# Tuning a minibinder against a DUF559 domain-containing protein

An arginine on a target helix stood out at this site, hydrogen bonding to the backbone of a binder loop at several points. The target was a DUF559 domain-containing protein, and the binder a 70-residue minibinder. All structures and binding changes described here were computed, not measured.

Target sequence: MNESNESIYDKMTNAEREVAELLKEMGIKWRYEHPVFVWDENKRPRVWAPDFLLVHFGIYIEVCGSKNFNYEYRRKIFDYNGYRVIFLHLYKEPNKWKNHFMDYLRLFINCRCRKLDEVLLKKK

Starting binder: SKEEKLEELFEELMKKYGLIDVDIESIEDEEELLKALKAFIEIMNFADDNGFTEEEVVEAYLKAVERVQQ

Modelled complex:
């Protein structure tokens, strides 16, 4: 018997599973390890797979599980390529990562509402 | 209409989560922020299931807030 739904969660680290549990609680639709194309600093094409794509937001999540990995380089490359990526530091900031994520989503939603309100008021 | 149903959904979910007259930018309590975010996400899921554009969703939200607040 194949248990494909459980096999996706089995591939996750514990930190990634914690993030997935929050996404499920919030009702956010996501894809795990969704590949994206990037140009690196030397104009070489690369395929990277951020841990989550938040389908309705068009936002990616990198779950930062290593204390020694330099995520600043990855952030720089994602920024250069126009990808919107949230870096969640579950081990460095275990008591703050949820608030950081929720504040990012609040800002995203509020920015969209404010912009459209300005357009609607100008039209009528 | 689908637009009227979307507006009614916004109002119902805001009332359900106790957020009918609160600006999400001003919410400081973590539990209340989570409730507000869940309500918006349910609406975004509904809009996707029914083919609403993002602009239509934001417009319905603004109209729902306007009716509730004044």
């Amino acid at each position: 018997m194949n248990e494909s739904n459980e096999s996706i969660y089995d591939k996750m680290t514990n930190a990634e599973r914690e993030v997935a549990e929050l996404l499920k609680e919030m009702g956010i639709k996501w894809r795990y390890e969704h590949p994206v194309f990037v140009w690196d600093e030397n104009k070489r094409p690369r395929v990277w797979a951020p841990d989550f794509l938040l389908v309705h937001f068009g936002i990616y999540i990198e779950v930062c599980g290593s204390k020694n990995f330099n995520y600043e380089y990855r952030r720089k490359i994602f920024d250069y390529n126009g990808y919107r990526v949230i870096f969640l530091h579950l081990y460095k900031e275990p008591n703050k990562w949820k608030n950081h994520f929720m504040d990012y989503l609040r800002l995203f939603i509020n920015c969209r509402c404010r912009k459209l309100d300005e357009v609607l008021l100008k039209k009528k | 209409s689908k637009e009227e149903k979307l507006e009614e959904l916004f109002e119902e979910l805001m009332k359900k989560y106790g957020l009918i007259d609160v600006d999400i930018e001003s919410i400081e309590d973590e539990e209340e922020l989570l409730k507000a975010l869940k309500a918006f996400i349910e609406i975004m899921n509904f809009a996707d299931d029914n083919g609403f554009t993002e602009e239509e969703v934001v417009e319905a939200y603004l109209k729902a807030v306007e009716r509730v607040q004044q």

That arginine was target Arg106. Nearby, the binder's second helix lay against target Met26, Phe57, Met102 and Ile109, while its third covered target Cys113, Leu116 and Leu120. Each design was compared with the working design, the best so far. Mutations always refer to the binder.

## p.Met44Phe

The p.Met44Phe mutation was expected to enhance affinity greatly, and this became the working design. In the second helix, methionine had touched target Phe57, whereas phenylalanine lay against target Ile109, Arg112, Cys113 and Leu116. The flat, rigid ring probably suited this largely nonpolar helical face. Binder Phe40, Glu54 and Val57 also gained contacts there.

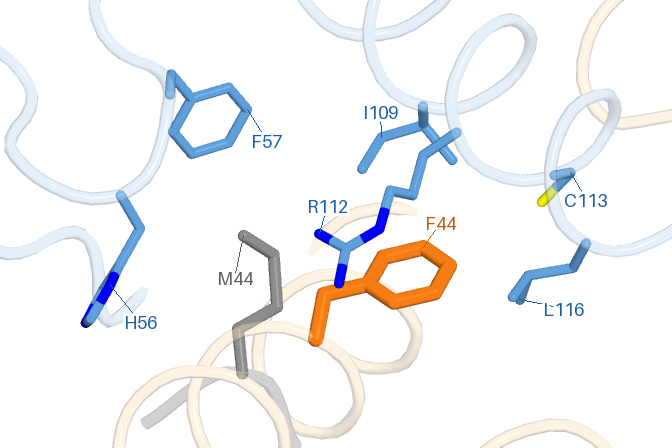
The p.Met44Phe mutation near target Phe57, Ile109, Arg112, Cys113 and Leu116, with the old side chain gray, the new one orange and target residues blue. Only one of the repeated predictions is pictured each time, with dashes for its possible hydrogen bonds; the description keeps to bonds found in a majority of the models.

## p.Ile27Met

In the binder loop, p.Ile27Met was predicted to be neutral and was not kept. Both residues hydrogen bonded to target Arg106 through their backbone, which plausibly explains why the side chain mattered little.

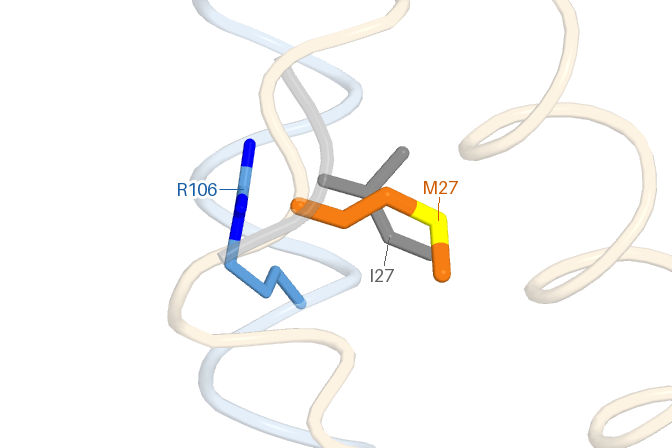
The p.Ile27Met mutation beside target Arg106.

## p.Leu33Glu + p.Lys38Met + p.Ile41Thr + p.Phe44Gln

With p.Leu33Glu + p.Lys38Met + p.Ile41Thr + p.Phe44Gln, the modelled interface deteriorated severely, and the design was rejected. The binder could not be placed reliably. Its Leu33 had rested on target Arg106, its Lys38 on target Glu25 and Met26, and its Ile41 on target Ile28 and Phe57. Making positions 33, 41 and 44 polar probably stripped the second helix of its hydrophobic grip, though no single mutation can be blamed.

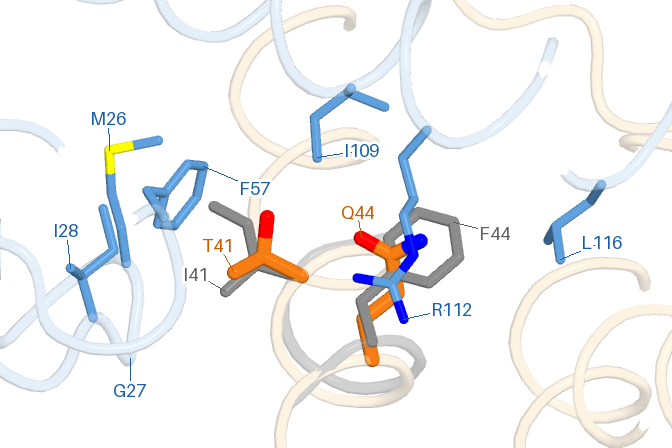
The p.Ile41Thr and p.Phe44Gln mutations, overlaid on the earlier pose, near target Ile28, Phe57, Ile109 and Leu116.

## p.Glu55Ser

Predicted binding was essentially unchanged by p.Glu55Ser, so the glutamate stayed. From the third helix it had only grazed target Val119 and Lys123. Serine hydrogen bonded to that lysine, but such peripheral bonds compete with water and may add little.

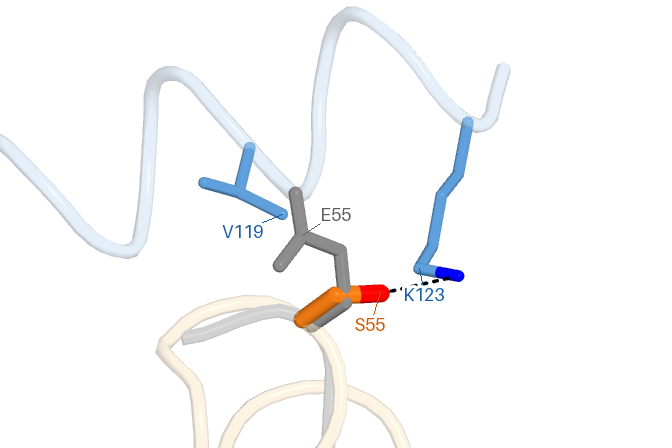
The p.Glu55Ser mutation near target Val119 and Lys123.

## p.Asn45Val

The p.Asn45Val design was expected to bind about as well as the working design and was set aside. Valine kept this second-helix position against target His56 but lost the hydrogen bond to the backbone of target Gly27. That bond seemed dispensable, or was offset as binder Ile41 reached target Met26.

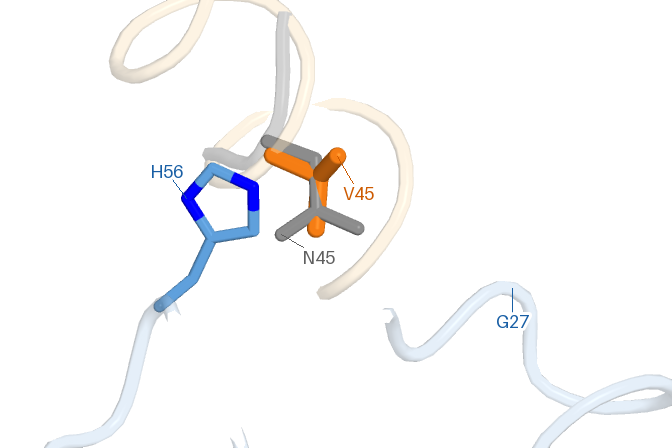
The p.Asn45Val mutation beside target Gly27 and His56.

## p.Glu30Gly

The modelled interface held steady with p.Glu30Gly, which was not adopted. Early in the second helix, glutamate had leaned on target Met102, which glycine hardly reached. The contact apparently contributed little.

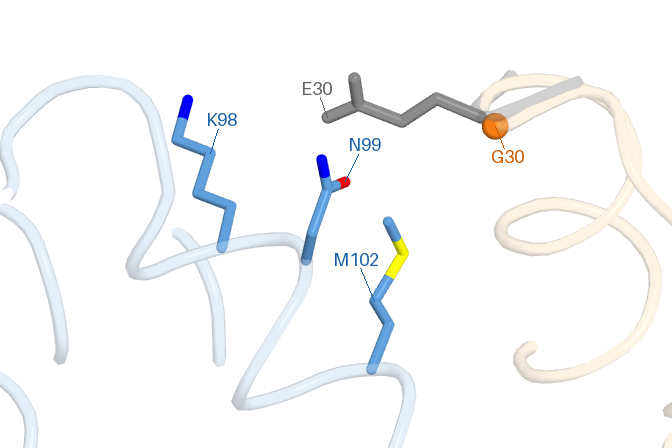
The p.Glu30Gly mutation near target Lys98, Asn99 and Met102.

## p.Glu25Asp

Shortening a loop side chain through p.Glu25Asp was predicted to be neutral, and the working design stood. Aspartate preserved the backbone hydrogen bond to target Arg106 and the hydrogen bond to target Asn110, but no longer packed against either. The two acids seemed interchangeable here.

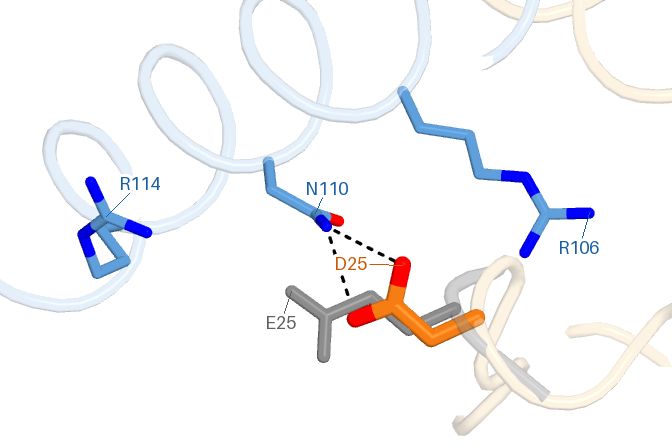
The p.Glu25Asp mutation near target Arg106, Asn110 and Arg114.

## p.Glu30Asp

No real change in affinity was expected from p.Glu30Asp, and it was dropped. The shorter acid merely brushed target Asn99 and Met102. Binder Leu37 and Ile41 gained nonpolar contacts while binder Glu25 let go of target Asn110, changes that may have cancelled out.

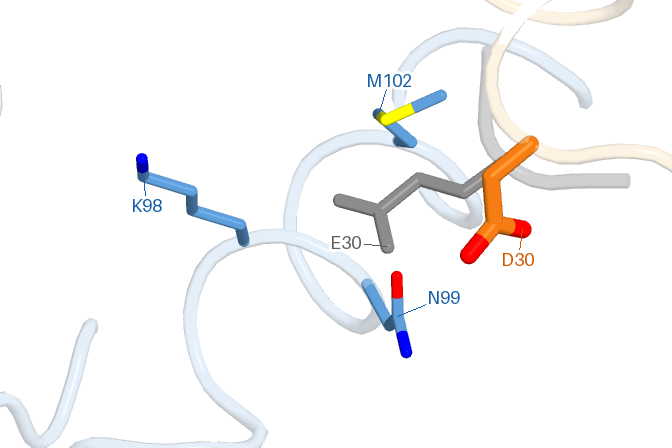
The p.Glu30Asp mutation near target Lys98, Asn99 and Met102.

## p.Glu30Asn

Predicted binding stayed level with p.Glu30Asn, which was not retained. Asparagine traded contact with target Met102 for a hydrogen bond to target Asn99. With glycine, an acid and an amide all tolerated, position 30 appeared to carry little weight.

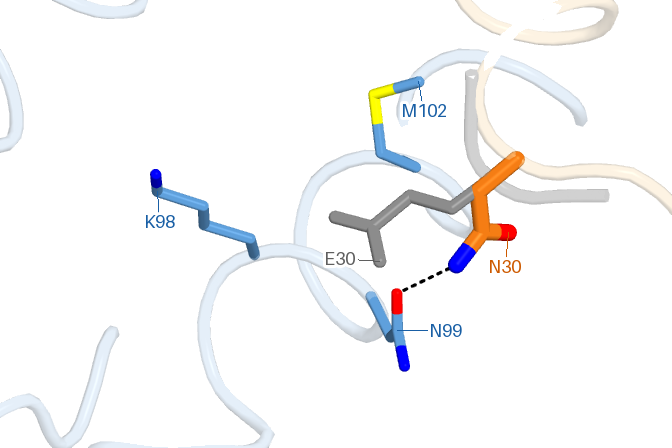
The p.Glu30Asn mutation near target Lys98, Asn99 and Met102.

## p.Ile20Asp + p.Ile24Val + p.Leu34Glu + p.Glu59Asp

The combination p.Ile20Asp + p.Ile24Val + p.Leu34Glu + p.Glu59Asp was predicted to be beneficial and became the working design. In the loop, position 20 still had no lasting target contact, and valine preserved isoleucine's contacts with target Arg106 and Ile109. In the third helix, aspartate maintained the salt bridge to target Lys123.

In the second helix, binder Glu34 stayed on target Met26 but lost target Met102 and approached the like charge of target Glu25. Elsewhere, binder Leu37 moved from target Met102 to Ile109, binder Ile41 reached target Met26, and binder Glu55 paired with target Lys123. These adjustments may have helped, but the contacts did not single out a responsible mutation.

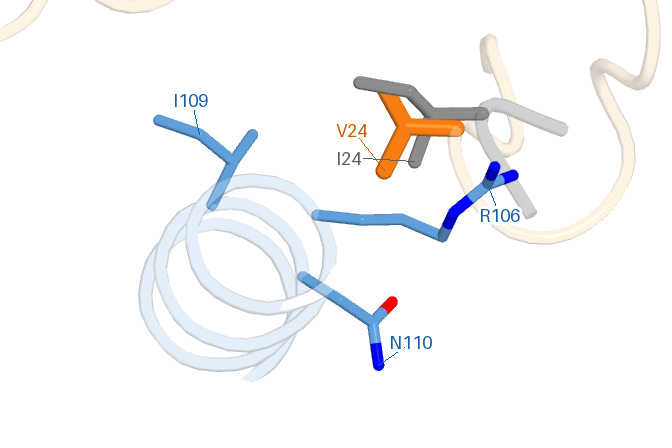
The p.Ile24Val mutation near target Arg106, Ile109 and Asn110.

## p.Val58Phe

The p.Val58Phe mutation was expected to reduce affinity sharply and was discarded. In the third helix, phenylalanine touched the same target residues as valine: Leu116, Val119, Leu120 and Lys123. However, binder Phe44 lost target Cys113, and binder Glu54 left target Leu116 for a salt bridge with Arg112. The ring may have been too bulky for the helices to sit closely.

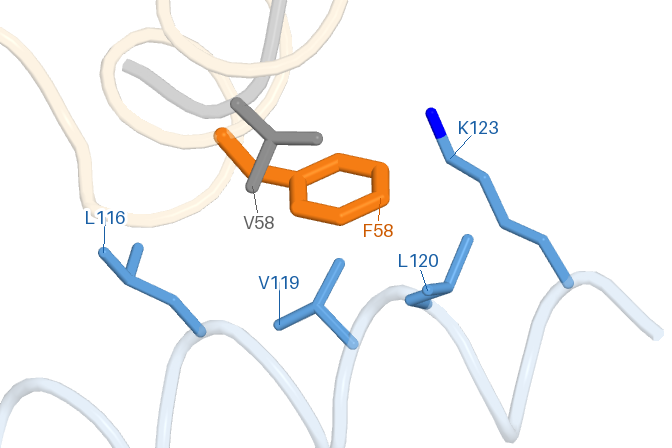
The p.Val58Phe mutation among target Leu116, Val119, Leu120 and Lys123.

## p.Glu25Met

The modelled interface improved with p.Glu25Met, which was carried forward. Methionine gave up the loop position's hydrogen bonds to target Arg106 and Asn110, but still packed against both and also reached target Leu107. Since aspartate had kept those bonds without benefit, a long nonpolar side chain probably suited this spot better than an acid, which is costly to remove from water.

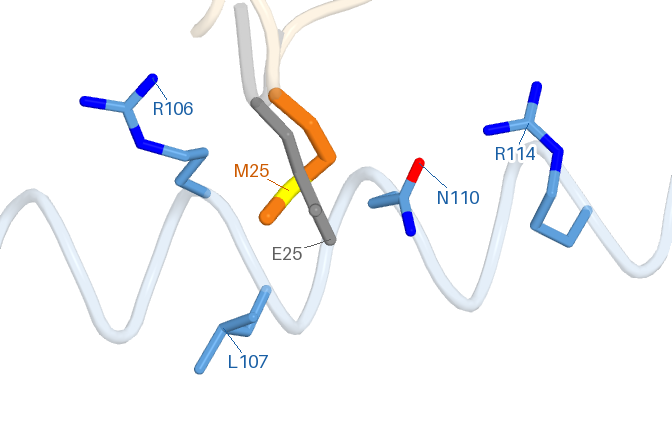
The p.Glu25Met mutation near target Arg106, Leu107, Asn110 and Arg114.

## p.Glu30Asn + p.Phe44Val + p.Asn45Thr + p.Glu54Leu

The p.Glu30Asn + p.Phe44Val + p.Asn45Thr + p.Glu54Leu design was expected to be a far weaker binder and was rejected. No dependable binding arrangement emerged. The original residues at 30, 45 and 54 had contacted target Asn99, Gly27 and Leu116, respectively. Positions 30 and 45 had already tolerated change, so suspicion fell on valine being too small to replace the ring at 44, although that mutation was not isolated.

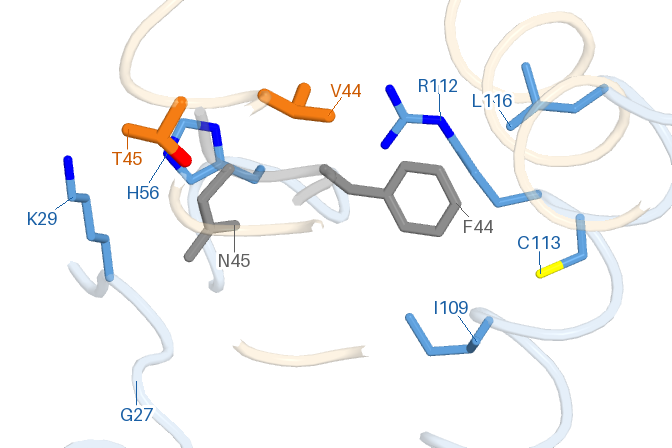
The p.Phe44Val and p.Asn45Thr mutations, overlaid on the earlier pose, near target Gly27, His56, Ile109 and Leu116.

## p.Val58Trp

Predicted binding was much weaker with p.Val58Trp, so valine remained. Tryptophan kept contact with target Leu116 but lost Val119, Leu120 and Lys123, and binder Phe44 again parted from target Cys113. Together with the phenylalanine result, this suggested that position 58 lacked room for an aromatic ring.

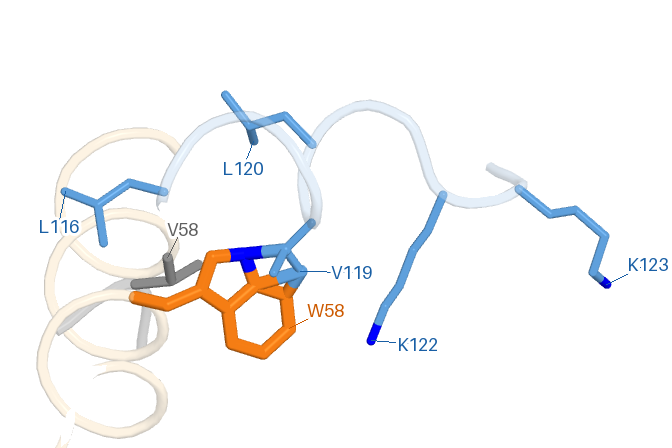
The p.Val58Trp mutation near target Leu116, Val119, Leu120 and Lys123.

## p.Asp23Asn + p.Ile27Lys + p.Glu34Arg + p.Phe44Leu

Together, p.Asp23Asn + p.Ile27Lys + p.Glu34Arg + p.Phe44Leu were predicted to be strongly deleterious, and none was kept. In the loop, position 23 lost its faint contact with target Asn110, while binder Lys27 retained the backbone bond to target Arg106. Binder Arg34 turned a repulsion with target Glu25 into a salt bridge.

Yet the binder shifted, and its Leu44 lay against target His56 and Phe57, away from the helix that phenylalanine had covered. This resembled the original methionine and may explain the loss, though the other mutations could have contributed.

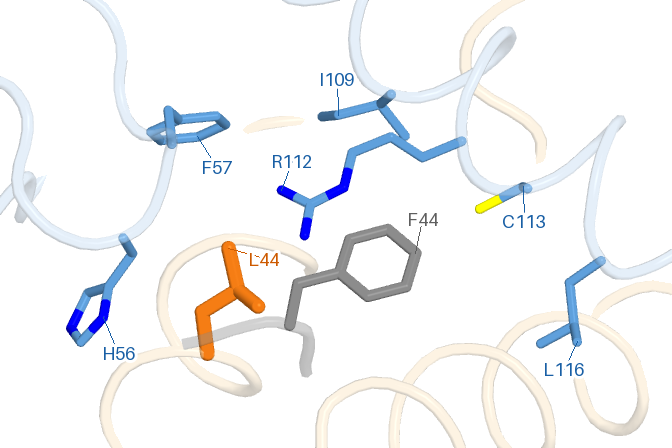
The p.Phe44Leu mutation near target His56, Phe57, Ile109 and Leu116.

## p.Ile27Tyr + p.Lys38Ile + p.Asp48Met + p.Glu54Gln

The modelled interface deteriorated greatly with p.Ile27Tyr + p.Lys38Ile + p.Asp48Met + p.Glu54Gln, and the set was discarded. Binder Tyr27 kept the backbone bond to target Arg106, but binder Ile38 and Met48 could not form their predecessors' salt bridges to target Glu25 and Arg112, respectively. Binder Gln54 left target Leu116 to hydrogen bond with target Arg112 and the His56 backbone.

The binder moved, and its Val24 lost target Ile109 and Asn110. The salt bridges may have helped hold it in register, but their roles were not tested separately.

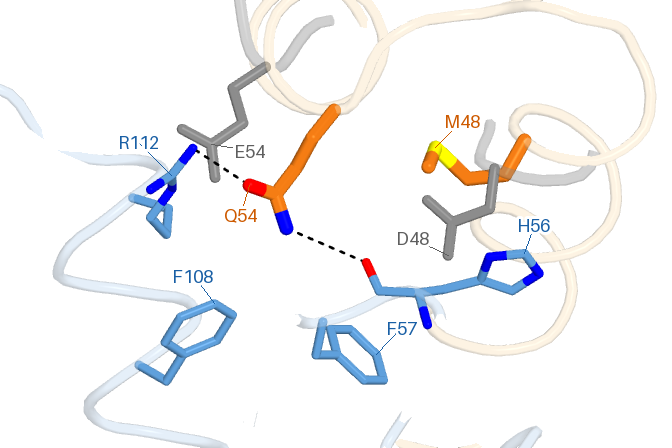
The p.Glu54Gln and p.Asp48Met mutations near target His56, Phe57 and Arg112, with the earlier binder overlaid on the new pose.

## p.Val57Ile

The p.Val57Ile mutation was predicted to be neutral and was left out. Both branched side chains touched target Leu116 from the third helix, and the extra carbon found no new partner.

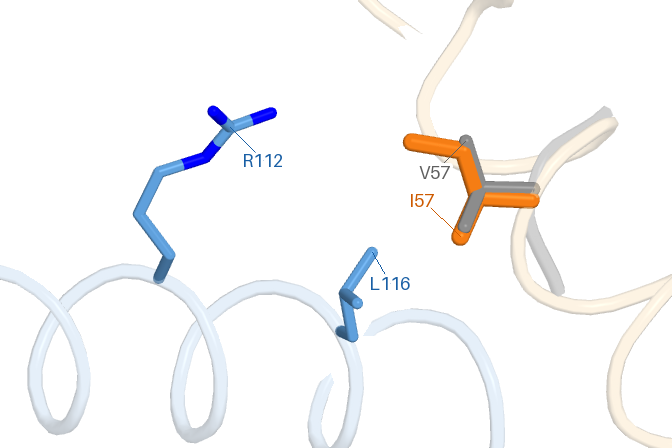
The p.Val57Ile mutation near target Arg112 and Leu116.

## p.Glu54Arg

Reversing a charge with p.Glu54Arg left predicted binding about the same, and it was not adopted. Arginine stayed on target Leu116 and also lay against target Lys115, despite their like charges. Packing by the side chain's hydrocarbon stem may have mattered more here than its charge.

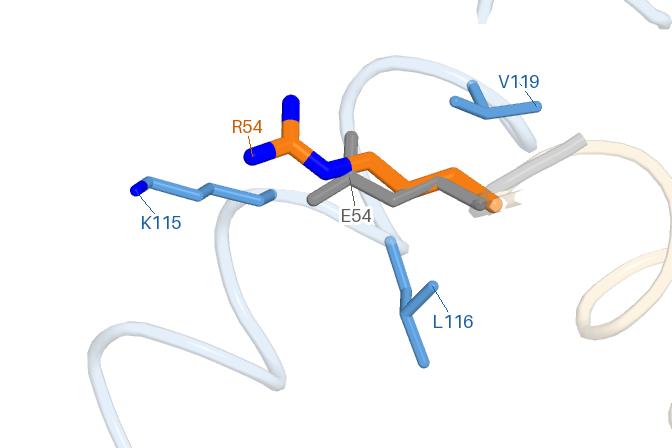
The p.Glu54Arg mutation near target Lys115, Leu116 and Val119.

## What this target wants from a binder

The best design carried p.Ile20Asp + p.Ile24Val + p.Glu25Met + p.Leu34Glu + p.Met44Phe + p.Glu59Asp. It had a confidently modelled interface and was expected to be a much stronger binder than the starting design.

Final binder: SKEEKLEELFEELMKKYGLDDVDVMSIEDEEELEKALKAFIEIFNFADDNGFTEEEVVDAYLKAVERVQQ

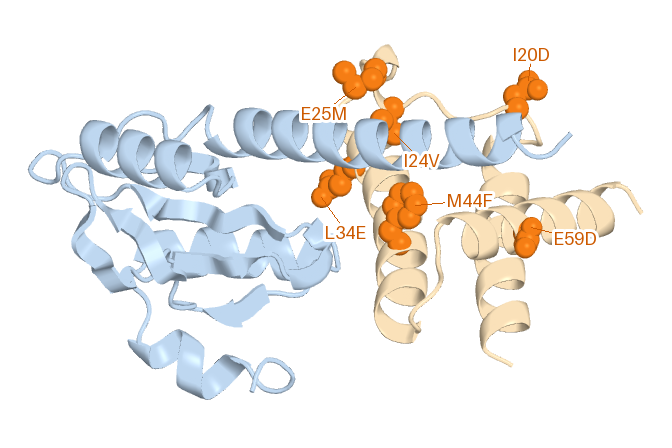
The final complex, with the target pale blue, the binder pale orange and side chains that differ from the start as orange spheres.

Above all, the predictions favored phenylalanine at binder position 44, against target Ile109, Arg112, Cys113 and Leu116. They also favored methionine at 25, reaching target Leu107, and compact valine at 58, beside target Leu116, Val119 and Leu120. Around these, binder Leu37, Phe40 and Ile41 supplied nonpolar packing, while the loop backbone at 24 and 27 held target Arg106.

Binder positions 30, 45, 54, 55 and 57 tolerated the single mutations tried, and new hydrogen bonds at the rim brought no predicted gain. The predictions argued against aromatic bulk at 58. Less directly, because these changes came in combinations, they also disfavored replacing Phe44, making the second helix's nonpolar face polar, or removing the salt bridges of binder Lys38 and Asp48.